# Side-chain chemistry of a minibinder for an Umezawaea single-stranded DNA-binding protein

The site on this single-stranded DNA-binding protein from Umezawaea poses a mixed chemical problem. Its strands carry nonpolar side chains close to acidic and basic ones, and a loop adds a tryptophan beside an arginine. A binder has to cover greasy surface while leaving nearby charges with either water or a suitable partner.

Target sequence: MGWNGTAITVVGIVVSEVTHKELASGFSRAAFRVLSVERRYNSESGGFVDGDKLFLNVTCWRQLADGVGRSLVRGDSVIVTGKLRNRDYDLDGERRHIPEIEASAVGPNLRWAKVEVEHTRPVAAGVPSPDIVAPRKEDERAREVVGVPS

Starting minibinder, 92 residues long: GIDLEALKAAFEEAAELADREVRLLEAELEGPDVATLVFEYKGSRYEIVFEGDHATLYRLRGDRRRLIAELEDPGASYAMVIFYFLFRIEAQ

The predicted pose of the binder on its target:
Amino acid sequence: MGWNGTAITVVGIVVSEVTHKELASGFSRAAFRVLSVERRYNSESGGFVDGDKLFLNVTCWRQLADGVGRSLVRGDSVIVTGKLRNRDYDLDGERRHIPEIEASAVGPNLRWAKVEVEHTRPVAAGVPSPDIVAPRKEDERAREVVGVPS
Amino acid sequence: GIDLEALKAAFEEAAELADREVRLLEAELEGPDVATLVFEYKGSRYEIVFEGDHATLYRLRGDRRRLIAELEDPGASYAMVIFYFLFRIEAQ
């Protein structure tokens, strides 16, 4: 845990294109902009209305960046958690300080999407493991048949 | 209930944010918690129905409608739902 860091979690929607690049250093980077809009009760109308808006830039590194680049596009609803920090930019010869989330985790909001998870399997170094049997869909159906609501 | 003028404003805002040329054709309250938006995009007609915390997007073709997307989220703002739906049209 870093000294005096600021943790943040945002539930929002991807409103920019998702960029995904491998840098000259060999590290992957992905970036996008997230929008979160509050839902507020308005006593005068007797209903809910849109409230304050939050736009934040999100930066992802390494394996997370690869996952984001393969998985998310503009229009997707997401949960982003990480550290809120200023990122310094040079733009038109001018130094700028723009707040962003350096993400530690990003996931789809499952209220808004059906998601199939592709599991990775460990591979023993230098030796394939052909005897590993992937779980079948019946394992998931058996859990659902037992009727444990979530 | 639903504030119809606020809903129309959220539609225009989401369309602008999405950089989409859409034309809102109809906006109606069908009850205190039920509203319908009909809009045109690229020559096709679409309908969004808000009912409580549930929202549904349809494509309209003559007398029929085809479900494109739906969701239920008590925490979702109108603009976020509309923005999401506009990109579901293009995710075909």

All structures and binding effects here are computed predictions, not experimental measurements. Each mutant is made from, and compared with, the best design so far, called the parent.

## F83H

The model suggests that F83H leaves affinity for the target lower. Binder F83, in helix 2, lies against target I13, V15 and G75. Histidine still reaches I13 and V15 but loses G75, and binder L17 also parts from target V15. A smaller, more polar ring is probably a poorer cover for this nonpolar patch.

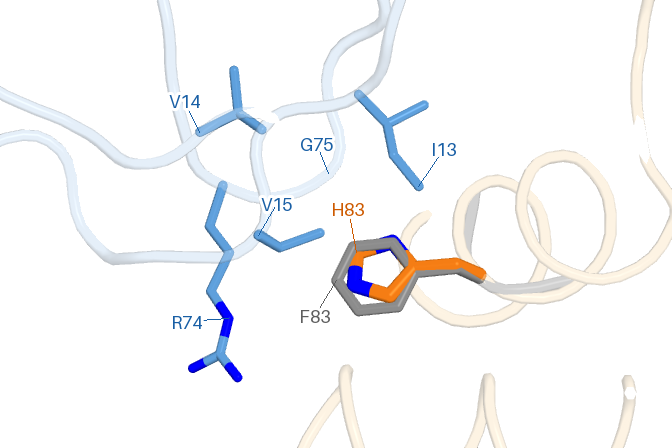
F83H, with the old side chain in gray, the new one in orange and target I13, V14, V15, R74 and G75 in blue. Only one of the repeated predictions is pictured each time, with dashes for its possible hydrogen bonds; a bond that most other predictions lack is treated as absent in the text.

## A76T

Next to the parent, the A76T mutant is predicted to bind worse. Both alanine and threonine at this binder loop position touch target W112, but the mutant loses a backbone hydrogen bond between binder E72 and target R111. The branched side chain may nudge the loop out of its preferred shape.

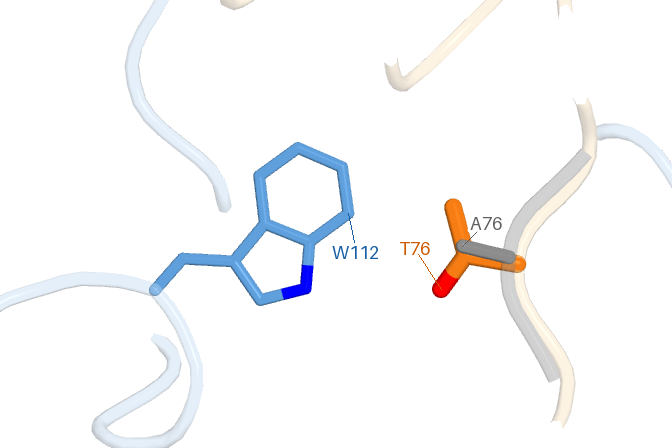
A76T beside target W112.

## D73N

In predicted binding, the D73N mutant is impaired. Binder D73, in the same loop, rests against target R111 and hydrogen-bonds to target W112. Asparagine exchanges these contacts for a backbone hydrogen bond to R111, while binder E72 and P74 lose theirs to the target. The two side chains are similar in size, so the negative charge near the arginine may be what matters.

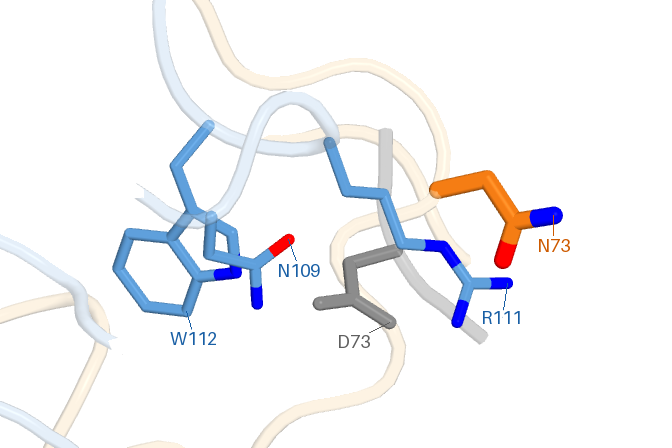
D73N with target N109, R111 and W112.

## L71D and A79E

The calculations predict that L71D with A79E weakens binding greatly. Binder position 71, in strand 5, still meets target W112, but now offers the ring a carboxylate in place of a hydrocarbon. In helix 2, binder E79 gains a salt bridge to target K53 but sits near the like charge of target D50. Either substitution could be responsible, and the new salt bridge does not rescue the pair.

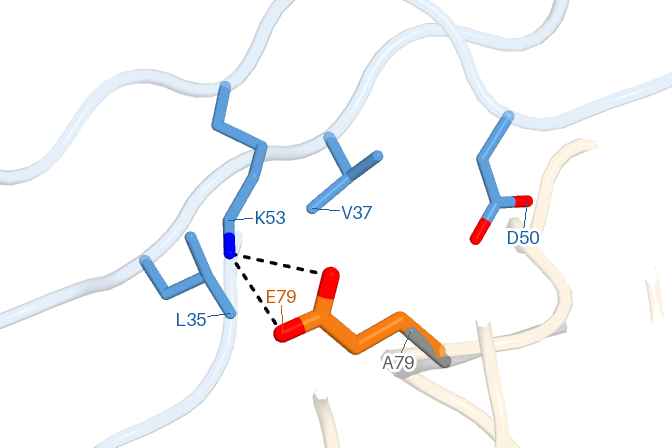
A79E among target L35, V37, D50 and K53.

## P74V

It would seem that P74V lowers the computed affinity. Binder P74 makes a backbone hydrogen bond to target R39, whereas valine loses it and only grazes target R111 and W112. Proline restricts backbone rotation, so it plausibly holds this loop in a useful conformation.

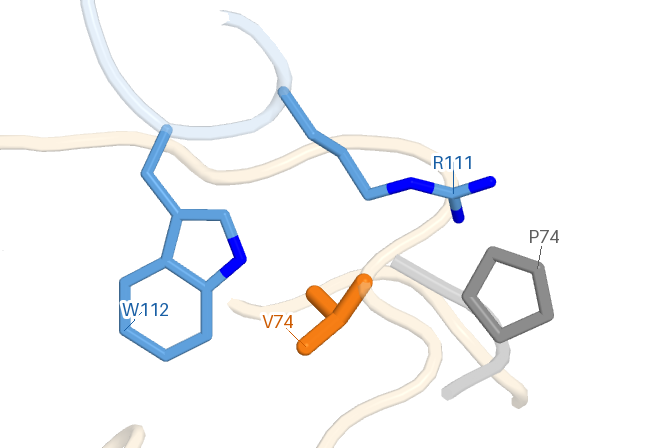
P74V near target R111 and W112, with the old binder laid onto the new pose.

## S77F and Y78K

Compared with the parent, the mutant carrying S77F and Y78K is expected to bind far worse. In the binder loop, F77 keeps serine's contact with target V37 and extends to D50 and K53. At the start of helix 2, however, K78 has no stable contact, and the backbone hydrogen bond from Y78 to target D50 is gone. The bulky ring may displace the helix end, though its effect cannot be separated from the lysine's.

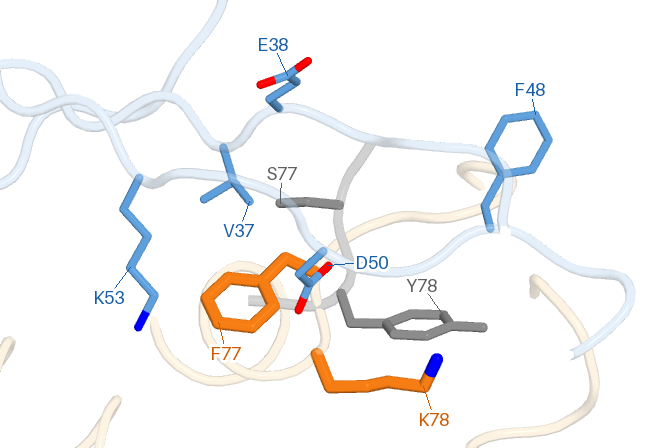
S77F and Y78K with target V37, E38, F48, D50 and K53.

## Y84H and F87A

In modelled binding, the mutant with Y84H and F87A is improved, and it becomes the parent. Both positions lie in helix 2. Like tyrosine, H84 leans on target W112, but its hydrogen bond goes to the backbone of target G75 instead of that of W112. A87 gives up most of phenylalanine's contact with target R74 and G75.

Meanwhile, target R74 gains a salt bridge with binder E90, a backbone hydrogen bond with A18 and contact with F83. Removing the ring may let the arginine settle among these partners, but neither substitution is tested alone.

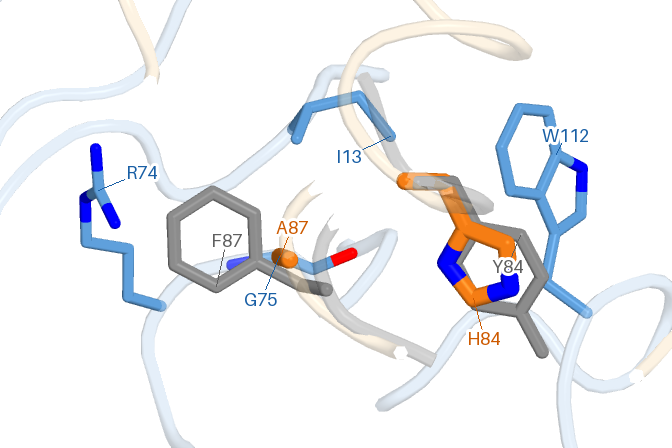
Y84H and F87A with target I13, R74, G75 and W112.

## H84L and E90Q

Together, H84L and E90Q are predicted to weaken binding. Binder L84 still touches target W112, but its side chain cannot hydrogen-bond to target G75. Farther along helix 2, Q90 replaces the salt bridge to target R74 with a hydrogen bond. Each substitution gives up some polar attraction, and either could account for the loss.

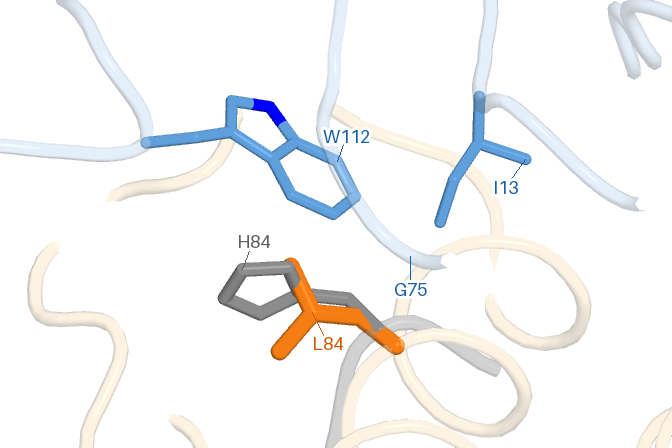
H84L with target I13, G75 and W112.

## A87W

A87W appears to leave predicted affinity lower. Tryptophan restores close contact with target R74 and G75, yet R74 loses its bonds to binder A18 and E90. This single substitution supports the idea that a large ring at binder position 87 competes with the arginine's polar partners. Covering more surface can cost better interactions.

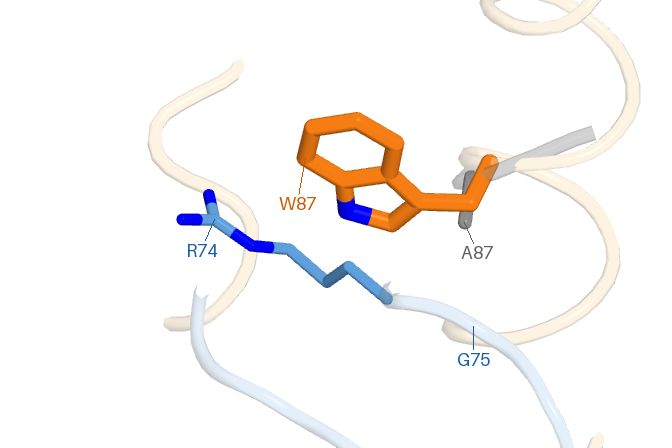
A87W beside target R74 and G75.

## G1N

The G1N mutant is predicted to bind about as well as the parent, and it is not carried forward. The binder's first residue keeps its main-chain hydrogen bond to target G46 and loses the one to S45. These bonds join backbone to backbone, which may explain why adding a side chain matters little.

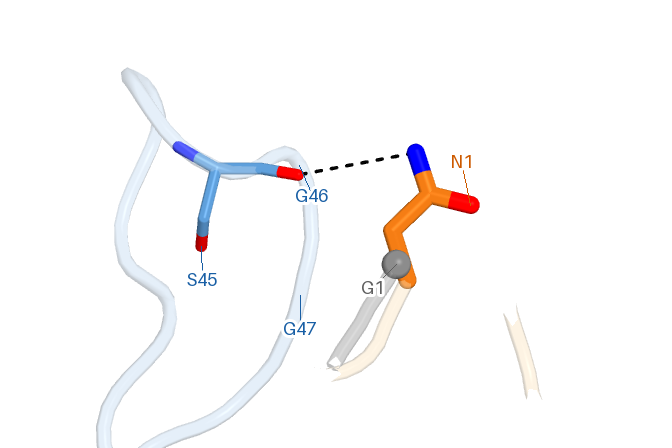
G1N with target S45, G46 and G47.

## Y78R

Computed binding is impaired in the Y78R mutant. The backbone hydrogen bond to target D50 survives, but the binder's new arginine lies close to target R39. Repulsion between the positive charges is a likely cause.

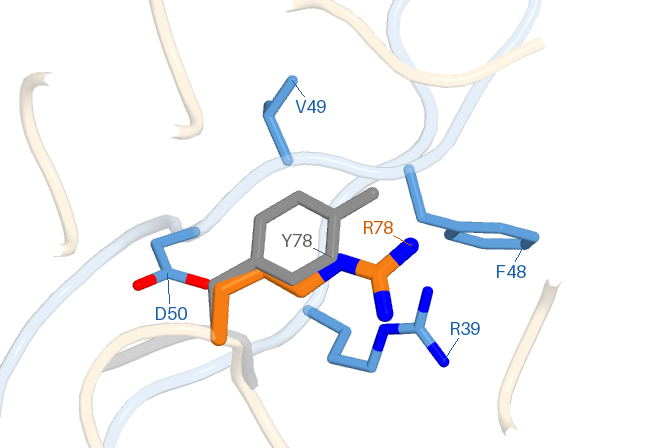
Y78R with target R39, F48, V49 and D50.

## L17V and S77D

In the calculations, L17V with S77D weakens binding severely. In the parent, L17 of helix 1 touches target F55 and makes a backbone hydrogen bond to target R74, while S77 sits against target V37. The mutant cannot be placed reliably on the target, so it has no contacts to interpret. A shortened nonpolar side chain and a charge beside a valine are both possible liabilities.

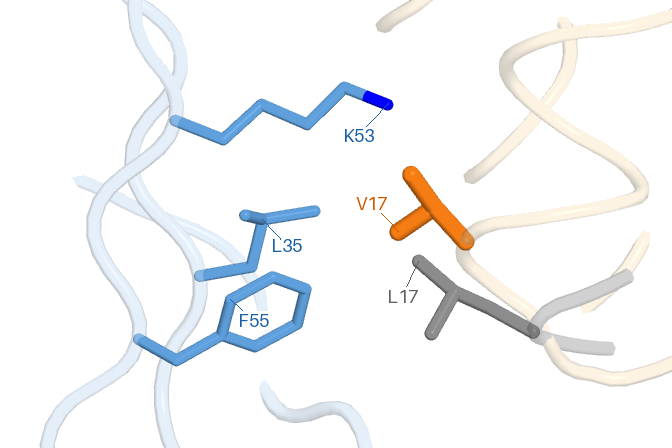
L17V with target L35, K53 and F55.

## E13R and Y78I

It would seem that E13R with Y78I leaves modelled affinity much lower. In helix 1, binder E13 forms a salt bridge with target K53, and arginine puts a like charge there instead. Binder I78 loses the backbone hydrogen bond to target D50 and only brushes that residue. Both changes look costly, but their shares are unknown.

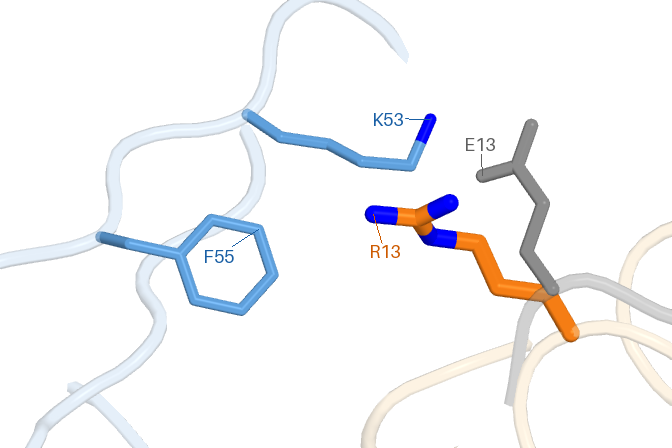
E13R beside target K53 and F55.

## A79M

Next to the parent, the A79M mutant is predicted to bind better, and it becomes the new parent. Methionine keeps alanine's backbone hydrogen bond to target D50 and adds contact with target L35, V37 and K53. Its flexible, uncharged chain probably fills nonpolar space that alanine cannot reach, without the charge that glutamate brings near D50. The nearby binder loop also adjusts, with P74 moving its backbone hydrogen bond from target R39 to W112.

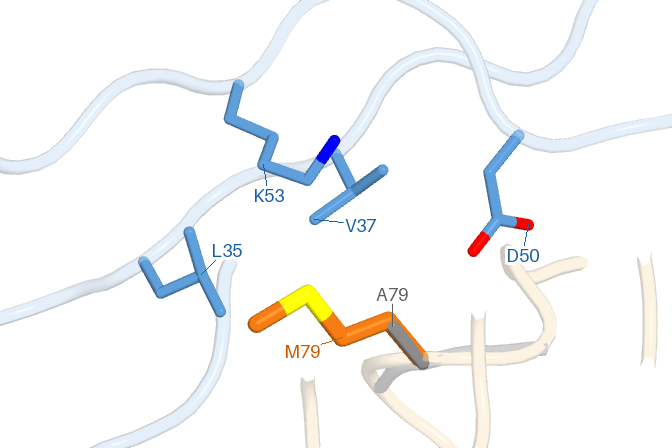
A79M among target L35, V37, D50 and K53, with the old binder laid onto the new pose.

## G75E

Predicted binding is essentially unchanged in the G75E mutant, so the parent stays. Binder G75, in the loop, only skims target R39 and R111, and glutamate just brushes R39. No salt bridge forms from the new side chain, which may be why the charge brings no clear benefit.

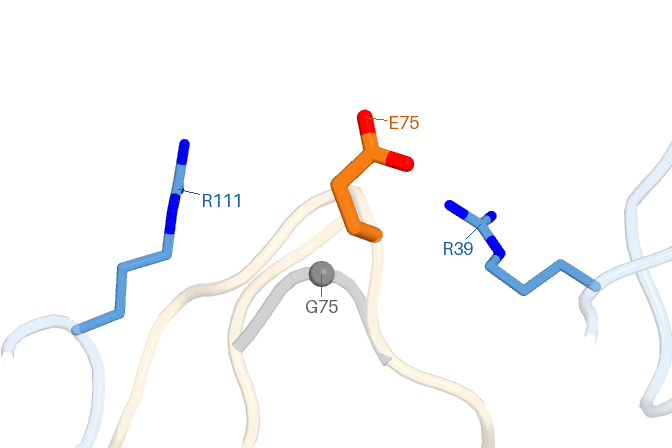
Binder G75E near target R39 and R111.

## The final design

The best design carries A79M, Y84H and F87A. It is predicted to bind far better than the starting design, and its interface is modelled with confidence.

Final sequence: GIDLEALKAAFEEAAELADREVRLLEAELEGPDVATLVFEYKGSRYEIVFEGDHATLYRLRGDRRRLIAELEDPGASYMMVIFHFLARIEAQ

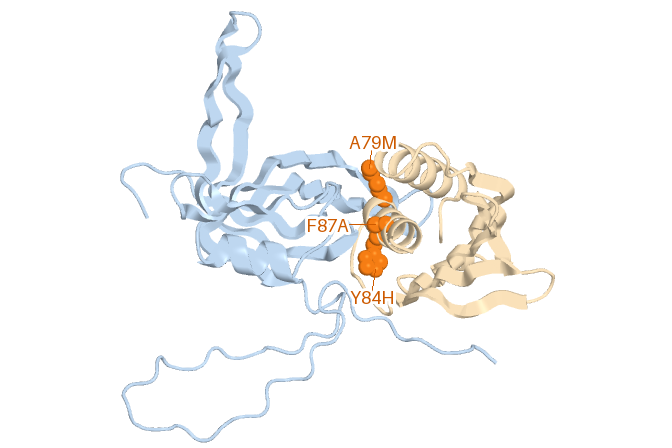
The final complex, with the target in pale blue, the binder in pale orange and the side chains that differ from the start as orange spheres.

## What this target wants from a binder

The predictions favor a nonpolar center on binder helix 2: methionine at 79 against target L35 and V37, and phenylalanine at 83 over target I13 and V15. Binder M80 lies on the same surface, though it is never varied. Around target R111 and W112, they favor a binder loop with acidic D73, rigid P74 and small A76.

At the edges, the favored design pairs binder E13 with target K53 and binder E90 with target R74, while small A87 appears to leave that arginine room. Binder H84 supplies both a ring and a hydrogen bond, and the backbone at binder positions 78 and 79 engages target D50. Support for E13, H84 and E90 comes only from paired substitutions, as does that for keeping L17, L71 and S77.

The predictions argue against a large ring at binder position 87, histidine at 83 and positive charge at 78. Less certainly, they also disfavor positive charge at 13, bulk at 77 and carboxylates at 71, 77 or 79, where the binder meets nonpolar parts of the target.